# Nanobody design against a YwqK family antitoxin

The target is a toxin-antitoxin system YwqK family antitoxin from Hymenobacteraceae.

Target sequence: METPYKLSFKKKRNWLWIPVLTLFLGVSSPAQAWPWQWNRFDKKEFKTGRWRTFHDADSKVLHYKGRYRHGKEVGSWKTYTADGKLYFTEKIRRRKESIKTVYYHPNGKVSHRGTAFLKDAEHGGVHFYWDGDWEYFDESGKPIGIKKFVKGEPSTKDPVPRQ

Starting nanobody, numbered sequentially along the chain: QVQLVESGGGLVQTGGSLRLSCAASGRTSSIFAIGWFRQAPGKEREFVSSIYWDGAGTFYANSVKGRFTISRDNAKNTVYLQMNSLKAEDTAVYYCAATVRRHFDPYNPEDYDYWGQGTQVTVSS

Computed backbone of the complex, before any changes:
């Protein structure tokens, strides 16, 4: 029986009672101060709200940021290399079970882009893969061509110019 | 669905070097990153280093920066950990691990989906 690091066994005391104190201060209260934090969990312990993590233990070099809703990624996500350069971005399309994805060269220009899919696996979990046409660009932004993927497997070794 | 096999562990004196290998097989196209963790007796498993599967970037624990180098051989689906200037505190079982998640915390073992069986590294004075 191994349980020493379960995320949160102890139900937190109600930390929401603090807003009542704000109402007694007697000043104009044009808007409520909402508790707002990164890296939160909902009542069922699923990731929710704004999330970020870091390349380093001191939390000074951003790795990625984005949003969760009920433990699932939503919206736009950005991922960075350790030297602070944008590595790739994702736009999550939950209804279509797909992700519009853009990768960047170190100079900030688009390197390649395309669509990834997130499908439920037969034995539980999620099956992630690149699929369809992926556009490739050199470091000057000039189109190189298309690399076609079928469930994560490329059909060609190198991008092929469009006809 | 991904299998990982470590090799290259052994006994080495302080100041020496070892090179660990992590060979991946199975559905390797689903791998996003490979990491190395280590666990000394009586201690929790700790992060050592990781690398994006496409080679785009690397991560290092502060305790190993400048001494350890992670690299990948695309042709062999193998990740290497070159360990130089070894110290007694580097003695541990070293595990490689793979994540298929694009949003993983490199320091958190729970974000890695597949694990090897480990290889012992012993640094003697």
């Amino acid at each position: 029986m191994e349980t020493p690091y379960k995320l949160s066994f102890k139900k937190k005391r109600n930390w929401l009672w603090i807003p009542v104190l704000t109402l007694f201060l007697g000043v104009s209260s044009p808007a409520q101060a909402w508790p707002w934090q990164w890296n939160r969990f909902d009542k069922k312990e699923f990731k929710t709200g704004r999330w970020r993590t870091f390349h380093d233990a001191d939390s000074k070099v951003l790795h990625y940021k984005g949003r969760y809703r009920h433990g699932k990624e939503v919206g736009s996500w950005k991922t960075y290399t350790a030297d602070g350069k944008l590595y790739f971005t994702e736009k999550i399309r939950r209804r279509k079970e797909s992700i519009k994805t853009v990768y960047y060269h170190p100079n900030g220009k688009v390197s390649h882009r395309g669509t990834a899919f997130l499908k439920d696996a037969e034995h539980g979990g999620v099956h992630f893969y690149w699929d369809g046409d992926w556009e490739y660009f050199d470091e000057s932004g000039k189109p190189i061509g298309i690399k076609k993927f079928v469930k994560g497997e490329p059909s060609t070794k190198d991008p092929v110019p469009r006809q | 669905q991904v299998q990982l096999v470590e090799s290259g562990g052994g006994l080495v004196q302080t100041g020496g070097s070892l090179r660990l290998s992590c060979a991946a097989s199975g559905r390797t196209s689903s791998i996003f990153a490979i990491g190395w963790f280590r666990q000394a007796p009586g201690k929790e498993r700790e992060f050592v280093s990781s690398i994006y599967w496409d080679g785009a970037g690397t991560f290092y624990a502060n305790s190993v920066k400048g001494r350890f180098t992670i690299s990948r051989d695309n042709a062999k689906n193998t990740v290497y950990l070159q360990m130089n200037s070894l110290k007694a505190e580097d003695t541990a079982v070293y595990y490689c691990a793979a994540t298929v998640r694009r949003h993983f915390d490199p320091y958190n073992p729970e974000d890695y989906d597949y694990w090897g069986q480990g290889t012992q590294v012993t640094v003697s004075s």

Every structure and binding outcome here is a computer prediction, not a laboratory measurement.

## P106Y

The binder's Pro106, in CDR3, rests against target His63. What happens with tyrosine there?

The calculation favors this candidate, which becomes the parent, the design to beat until another scores above it. In a shifted pose, Tyr106 packs against target His55 and His63 and hydrogen-bonds to the side chain and backbone of His55. Its longer reach and polar tip probably explain the gain.

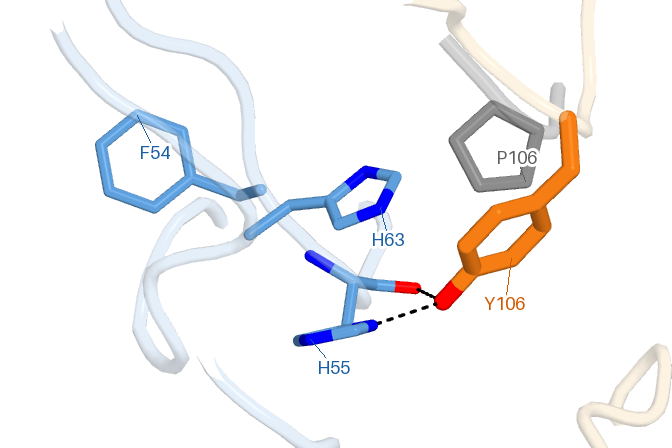
P106Y beside target Phe54, His55 and His63, with the old side chain gray, the new one orange and target residues blue. Each close-up shows one of several predicted models, with close polar atoms joined by dashes; only those that persist from model to model count as bonds in the text.

## Y52N

In CDR2, Tyr52 hydrogen-bonds to target His63 and leans on target Tyr87. Can asparagine do that job?

The candidate scores far below the parent and has no reliable placement on the target. Asparagine can still hydrogen-bond, but probably lacks the reach and broad face of an aromatic ring.

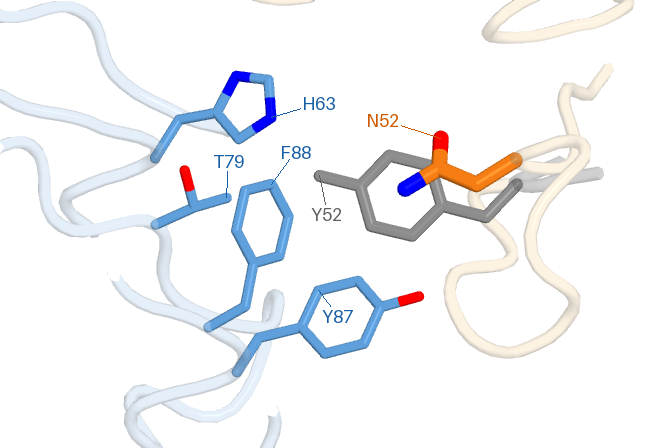
Y52N with target His63, Tyr87 and Phe88.

## R27L + D54S + V100P + H103F

Binder Arg27 hydrogen-bonds to target His127, and Asp54 to Tyr87, while Val100 has no lasting contact. Binder His103 sits against target Tyr64, Glu73 and Trp77, hydrogen-bonding to Glu73 and Glu90. How does replacing all four fare?

The set is predicted to destabilize the complex severely, leaving the pose uncertain. Phenylalanine cannot hydrogen-bond to the glutamates, though any of the changes could contribute.

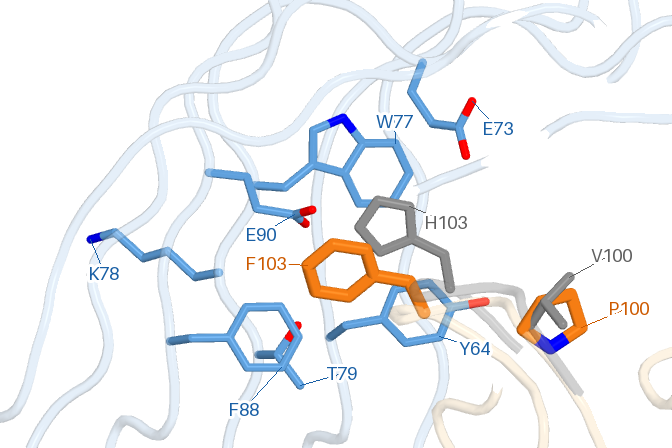
H103F and V100P overlaid on the parent's pose, near target Glu73, Trp77 and Glu90.

## H103Y + F104N + Y107E + E110D

Next to the glutamate-bound His103, binder Phe104 grazes target Thr53, His63 and Tyr64. Tyr107 packs on target His55 and bonds to its backbone, and Glu110 has no regular partner. What do these CDR3 changes do?

By the model, the candidate is much less likely to bind, and no clear pose emerges. Losing the histidine or either neighboring ring could be responsible.

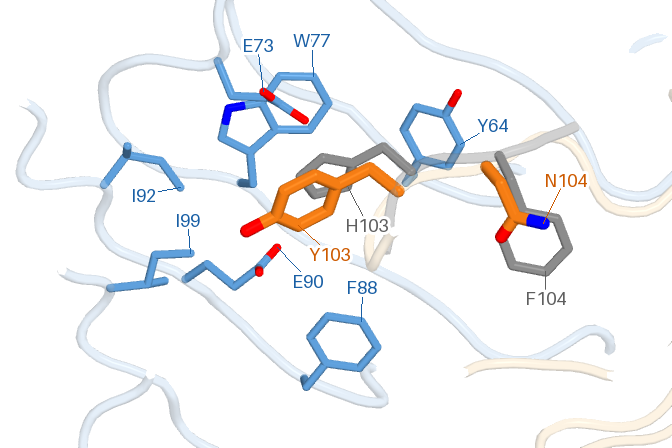
H103Y and F104N overlaid on the parent's pose, near target Tyr64, Glu73 and Glu90.

## H103W

Binder His103 lies between aromatic and acidic target residues. Does tryptophan suit that setting?

The calculation strongly disfavors it and cannot settle on a pose. Tryptophan has a hydrogen-bond donor, but its rigid double ring may be unable to serve both glutamates.

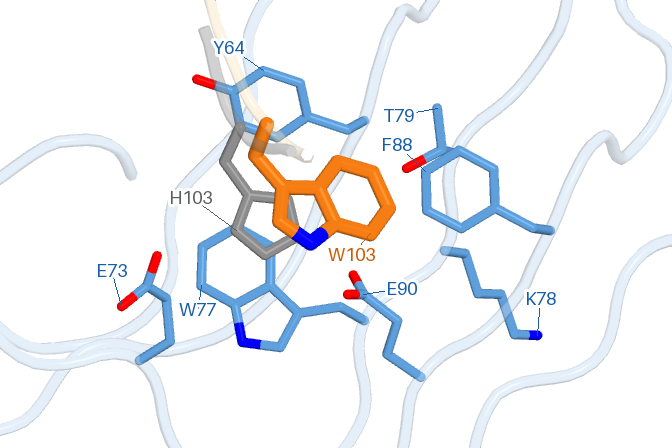
H103W overlaid on the parent's pose, among target Tyr64, Glu73, Trp77 and Glu90.

## F32L

Phe32, in CDR1, packs against target Phe88. Is leucine an adequate substitute?

This candidate falls far below the parent, with no dependable binding position. Leucine is also hydrophobic, so the flat ring's shape and size probably matter.

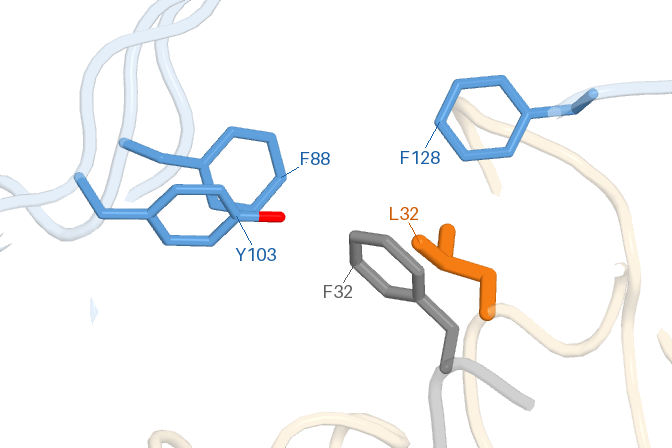
F32L near target Phe88, Tyr103 and Phe128.

## D105S

Binder Asp105 only brushes target Thr53 and Tyr64. What does serine change?

It is predicted to destabilize the complex. Ser105 keeps those light contacts, but binder Tyr106 loses a hydrogen bond to target His55, and binder Phe59 leaves target Ala82. Aspartate may help position the loop.

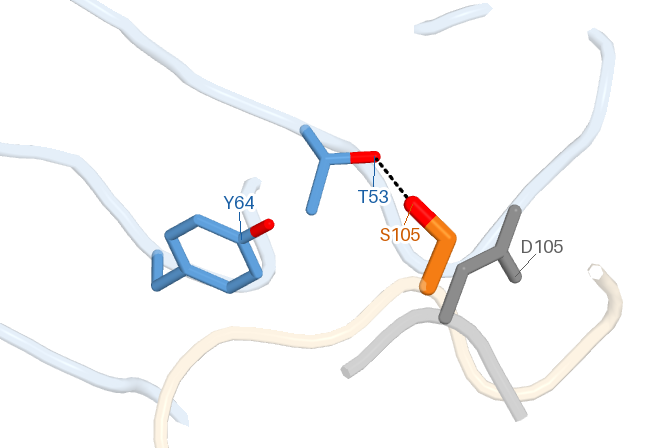
D105S beside target Thr53 and Tyr64.

## S29K + S30G + Y52E + Y106Q

Binder Ser29 hydrogen-bonds to target Glu153, and Ser30 skims Phe128. The binder's Tyr52 engages target His63 and Tyr87, and its Tyr106 engages His55 and His63. What follows from changing all three loops?

The model rates the candidate less likely to bind and is unsure where it sits. Removing both tyrosine rings is a plausible cause, though neither is isolated here.

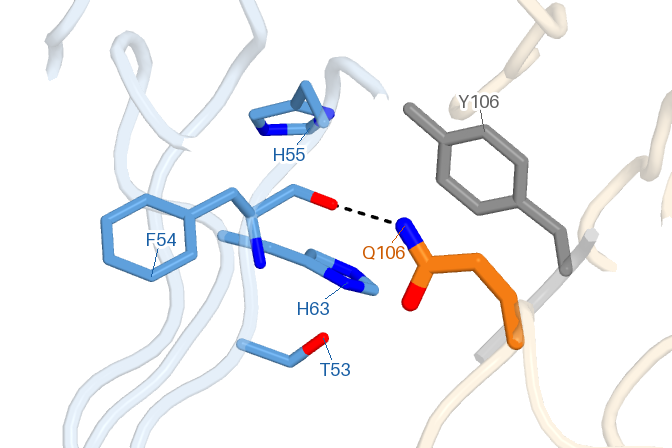
Y106Q with target Thr53, Phe54, His55 and His63.

## V100P + H103W + Y106R + Y107E

Binder Val100 has no stable contact, His103 bonds to the target glutamates, and Tyr106 and Tyr107 both hold target His55. How does this rebuilt CDR3 compare?

It scores far below the parent and lacks a convincing pose. H103W was similarly costly alone, so the other changes are hard to judge.

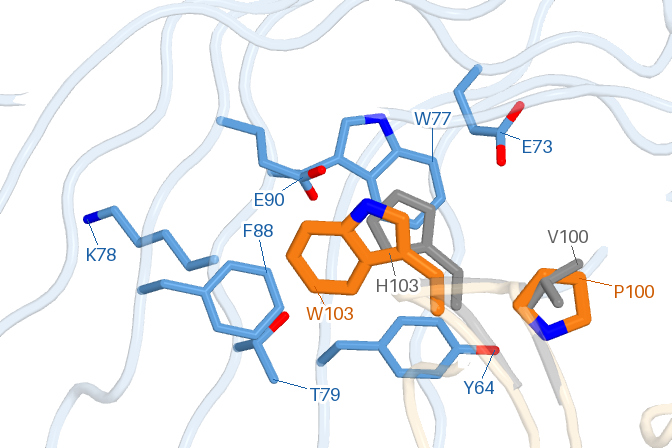
H103W and V100P overlaid on the parent's pose, near target Glu73, Trp77 and Glu90.

## R102T

In the parent, binder Arg102 forms salt bridges with target Glu73 and Glu90 and packs against Phe128. Can threonine take its place?

The change is heavily disfavored by the calculation, and the pose becomes indeterminate. Short and neutral, threonine presumably supplies neither the charge pairing nor the packing.

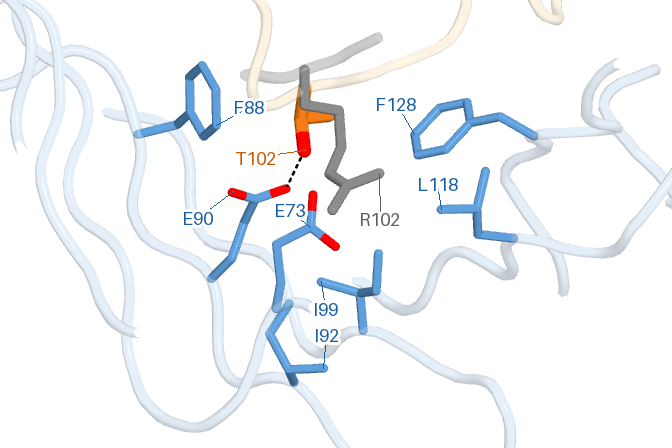
R102T near target Glu73, Glu90 and Phe128.

## H103L

Binder His103 touches target Tyr64 and Trp77 as well as the glutamates. Would leucine serve?

A large destabilization is predicted, with no trustworthy pose. Leucine might suit the rings, but it offers the nearby carboxylates no partner.

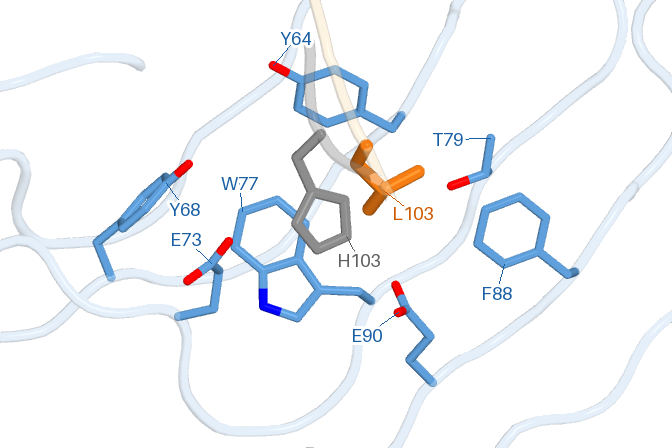
H103L overlaid on the parent's pose, among target Tyr64, Glu73, Trp77 and Glu90.

## Y106F

Binder Tyr106 packs against target His55 and His63 and hydrogen-bonds to His55. What if only its hydroxyl is removed?

The candidate scores below the parent and cannot be placed with confidence. Tyrosine's advantage here seems to depend on hydrogen bonding as well as on its ring.

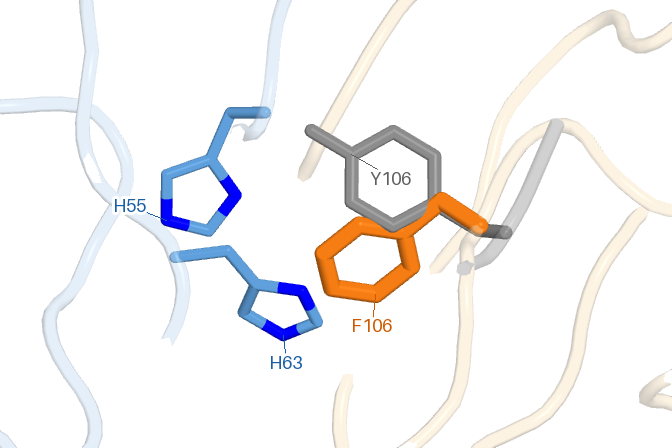
Y106F beside target His55 and His63.

## R102E

Binder Arg102 pairs with target Glu73 and Glu90. What does reversing its charge do?

Binding becomes far less likely, by the model, and the pose is unresolved. Glutamate would repel both partners. Together with R102T, this suggests a need for a long, positive side chain.

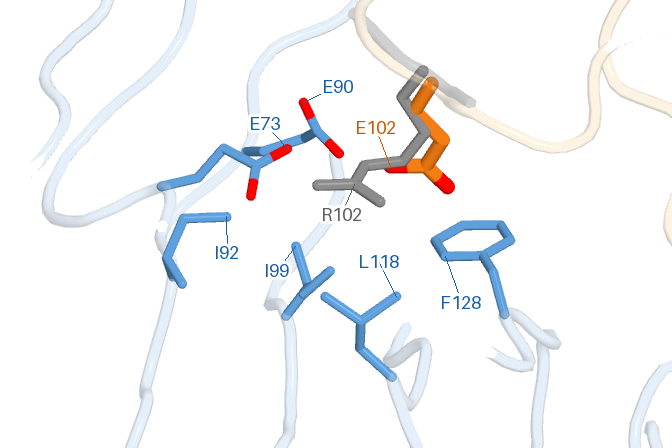
R102E overlaid on the parent's pose, near target Glu73, Glu90 and Phe128.

## A56W

Ala56, in CDR2, sits against target Tyr87. How does a much larger side chain fare?

Tryptophan is disfavored by the calculation, which finds no firm pose. There may be too little room beside Tyr87.

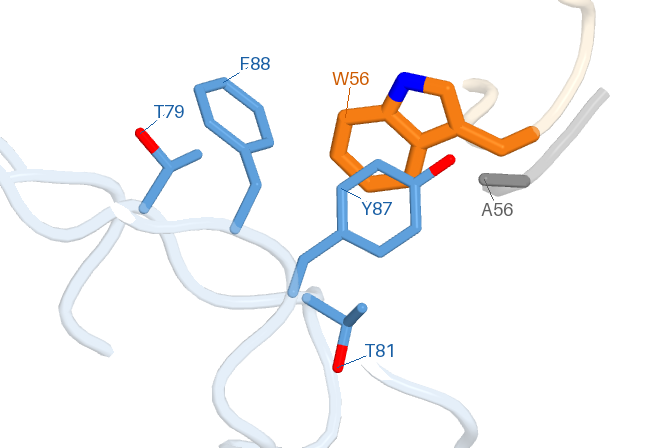
A56W near target Thr81, Tyr87 and Phe88.

## D54Y

Binder Asp54 hydrogen-bonds to target Tyr87. What happens when it becomes tyrosine?

The candidate scores about level with the parent and is not kept. The pose shifts, and Tyr54 packs on target Phe128, Trp130 and Gly152, while binder Ala56 trades packing on Tyr87 for a backbone hydrogen bond. Binder Arg102 gains target Ile99, but loses packing on Glu90 and approaches the like-charged Arg94. Gains and losses apparently cancel.

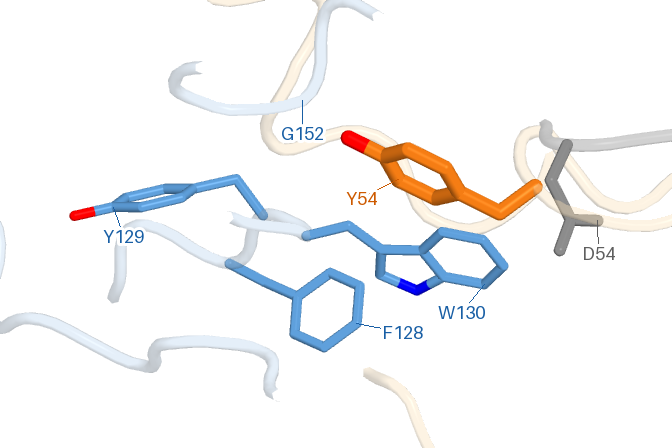
D54Y with the parent laid onto the new pose, near target Phe128, Trp130 and Gly152.

## G57S + V100Y + H103R + E110N

Binder Gly57, Val100 and Glu110 make no consistent contacts, whereas His103 bonds to target Glu73 and Glu90. What does this combination do?

It is predicted to stabilize the complex, and all four changes pass into the new parent. Arg103 forms salt bridges with both glutamates and packs against target Tyr64 and Trp77. Ser57 hydrogen-bonds to target Tyr87, Tyr100 grazes Val126, and Asn110 remains free.

The pose shifts, bringing binder Trp53 onto target Phe128 and Trp130, and Arg102 onto Leu118. Binder Arg27 and Tyr52 lose their hydrogen bonds to target His127 and His63, and Phe32 leaves Phe88. A flexible positive side chain at position 103 plausibly suits the acidic pair, but no single change can be credited.

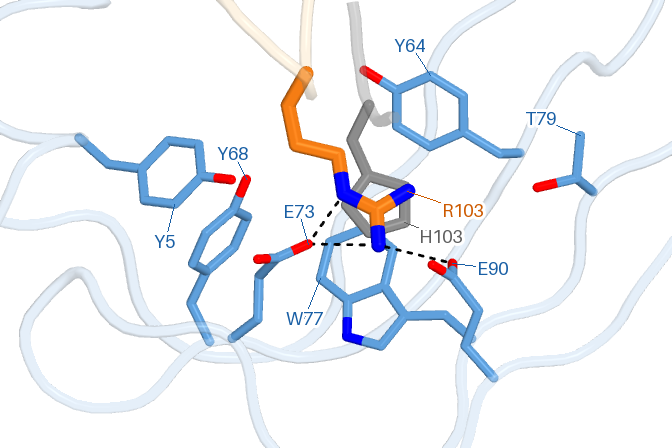
H103R among target Tyr64, Glu73, Trp77 and Glu90.

## Y52W

Binder Tyr52 now makes only glancing contact with target His63. How does tryptophan compare?

It scores above the parent and is carried forward. Trp52 packs against target His63 and Phe88, probably because its larger ring spans a gap left in the shifted pose.

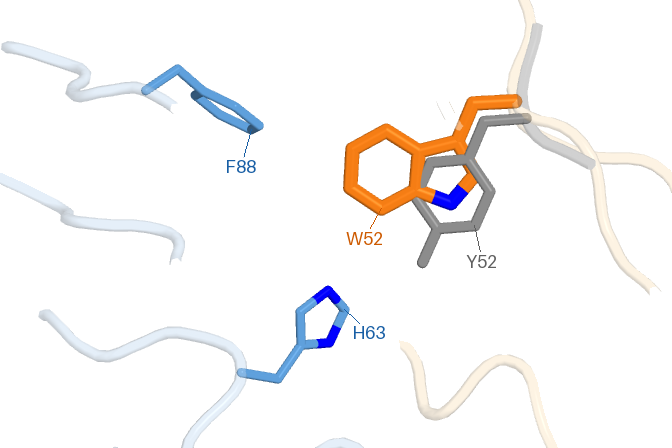
Y52W beside target His63 and Phe88.

## Y107I

In this parent, binder Tyr107 packs along target His55, Asp56 and Ala57, hydrogen-bonding to Lys11 and the Asp56 backbone. Can isoleucine stand in?

The model finds binding much less likely, so tyrosine stays. Ile107 holds no lasting contact, the pose moves, and binder Asp105 loses its hydrogen bond to target Thr53. Isoleucine probably lacks the reach and polar tip this target loop calls for.

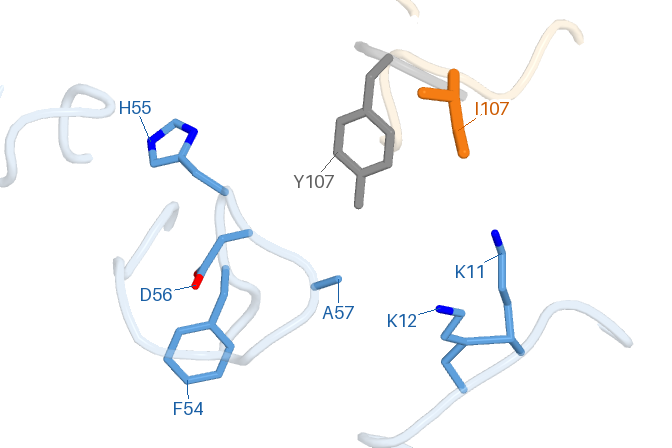
Y107I near target Lys11, His55, Asp56 and Ala57.

## What the target favors

The best design carries Y52W + G57S + V100Y + H103R + P106Y + E110N. It scores far above the start, with a confidently predicted interface.

Its sequence: QVQLVESGGGLVQTGGSLRLSCAASGRTSSIFAIGWFRQAPGKEREFVSSIWWDGASTFYANSVKGRFTISRDNAKNTVYLQMNSLKAEDTAVYYCAATYRRRFDYYNPNDYDYWGQGTQVTVSS

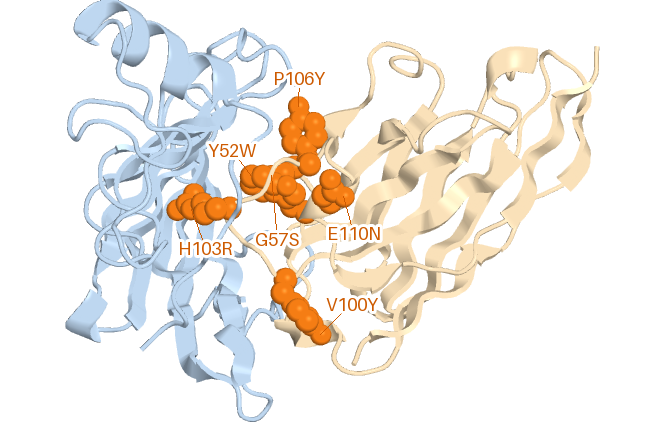
The whole final complex, with the target pale blue, the binder pale orange and the changed side chains as orange spheres.

The predictions favor positive charge facing target Glu73 and Glu90, supplied by binder Arg102 and Arg103, although Arg103 was never tried alone. They favor tyrosines at binder positions 106 and 107, combining packing and hydrogen bonds around target His55. Aspartate is preferred to serine at 105, where it ultimately pairs with target Lys11 and Thr53.

The target's aromatic surface is best met with rings: binder Trp52 against His63 and Phe88, Trp53 against Phe128 and Trp130, and Phe32 against Phe128. Small binder residues at 56 and 57 appear to suit the space beside target Tyr87.

The predictions argue against short or acidic residues at binder position 102, bulky hydrophobic ones at 103, and tryptophan at 56. They also discourage giving up the rings at 32, 52 and 107 or the hydroxyl at 106.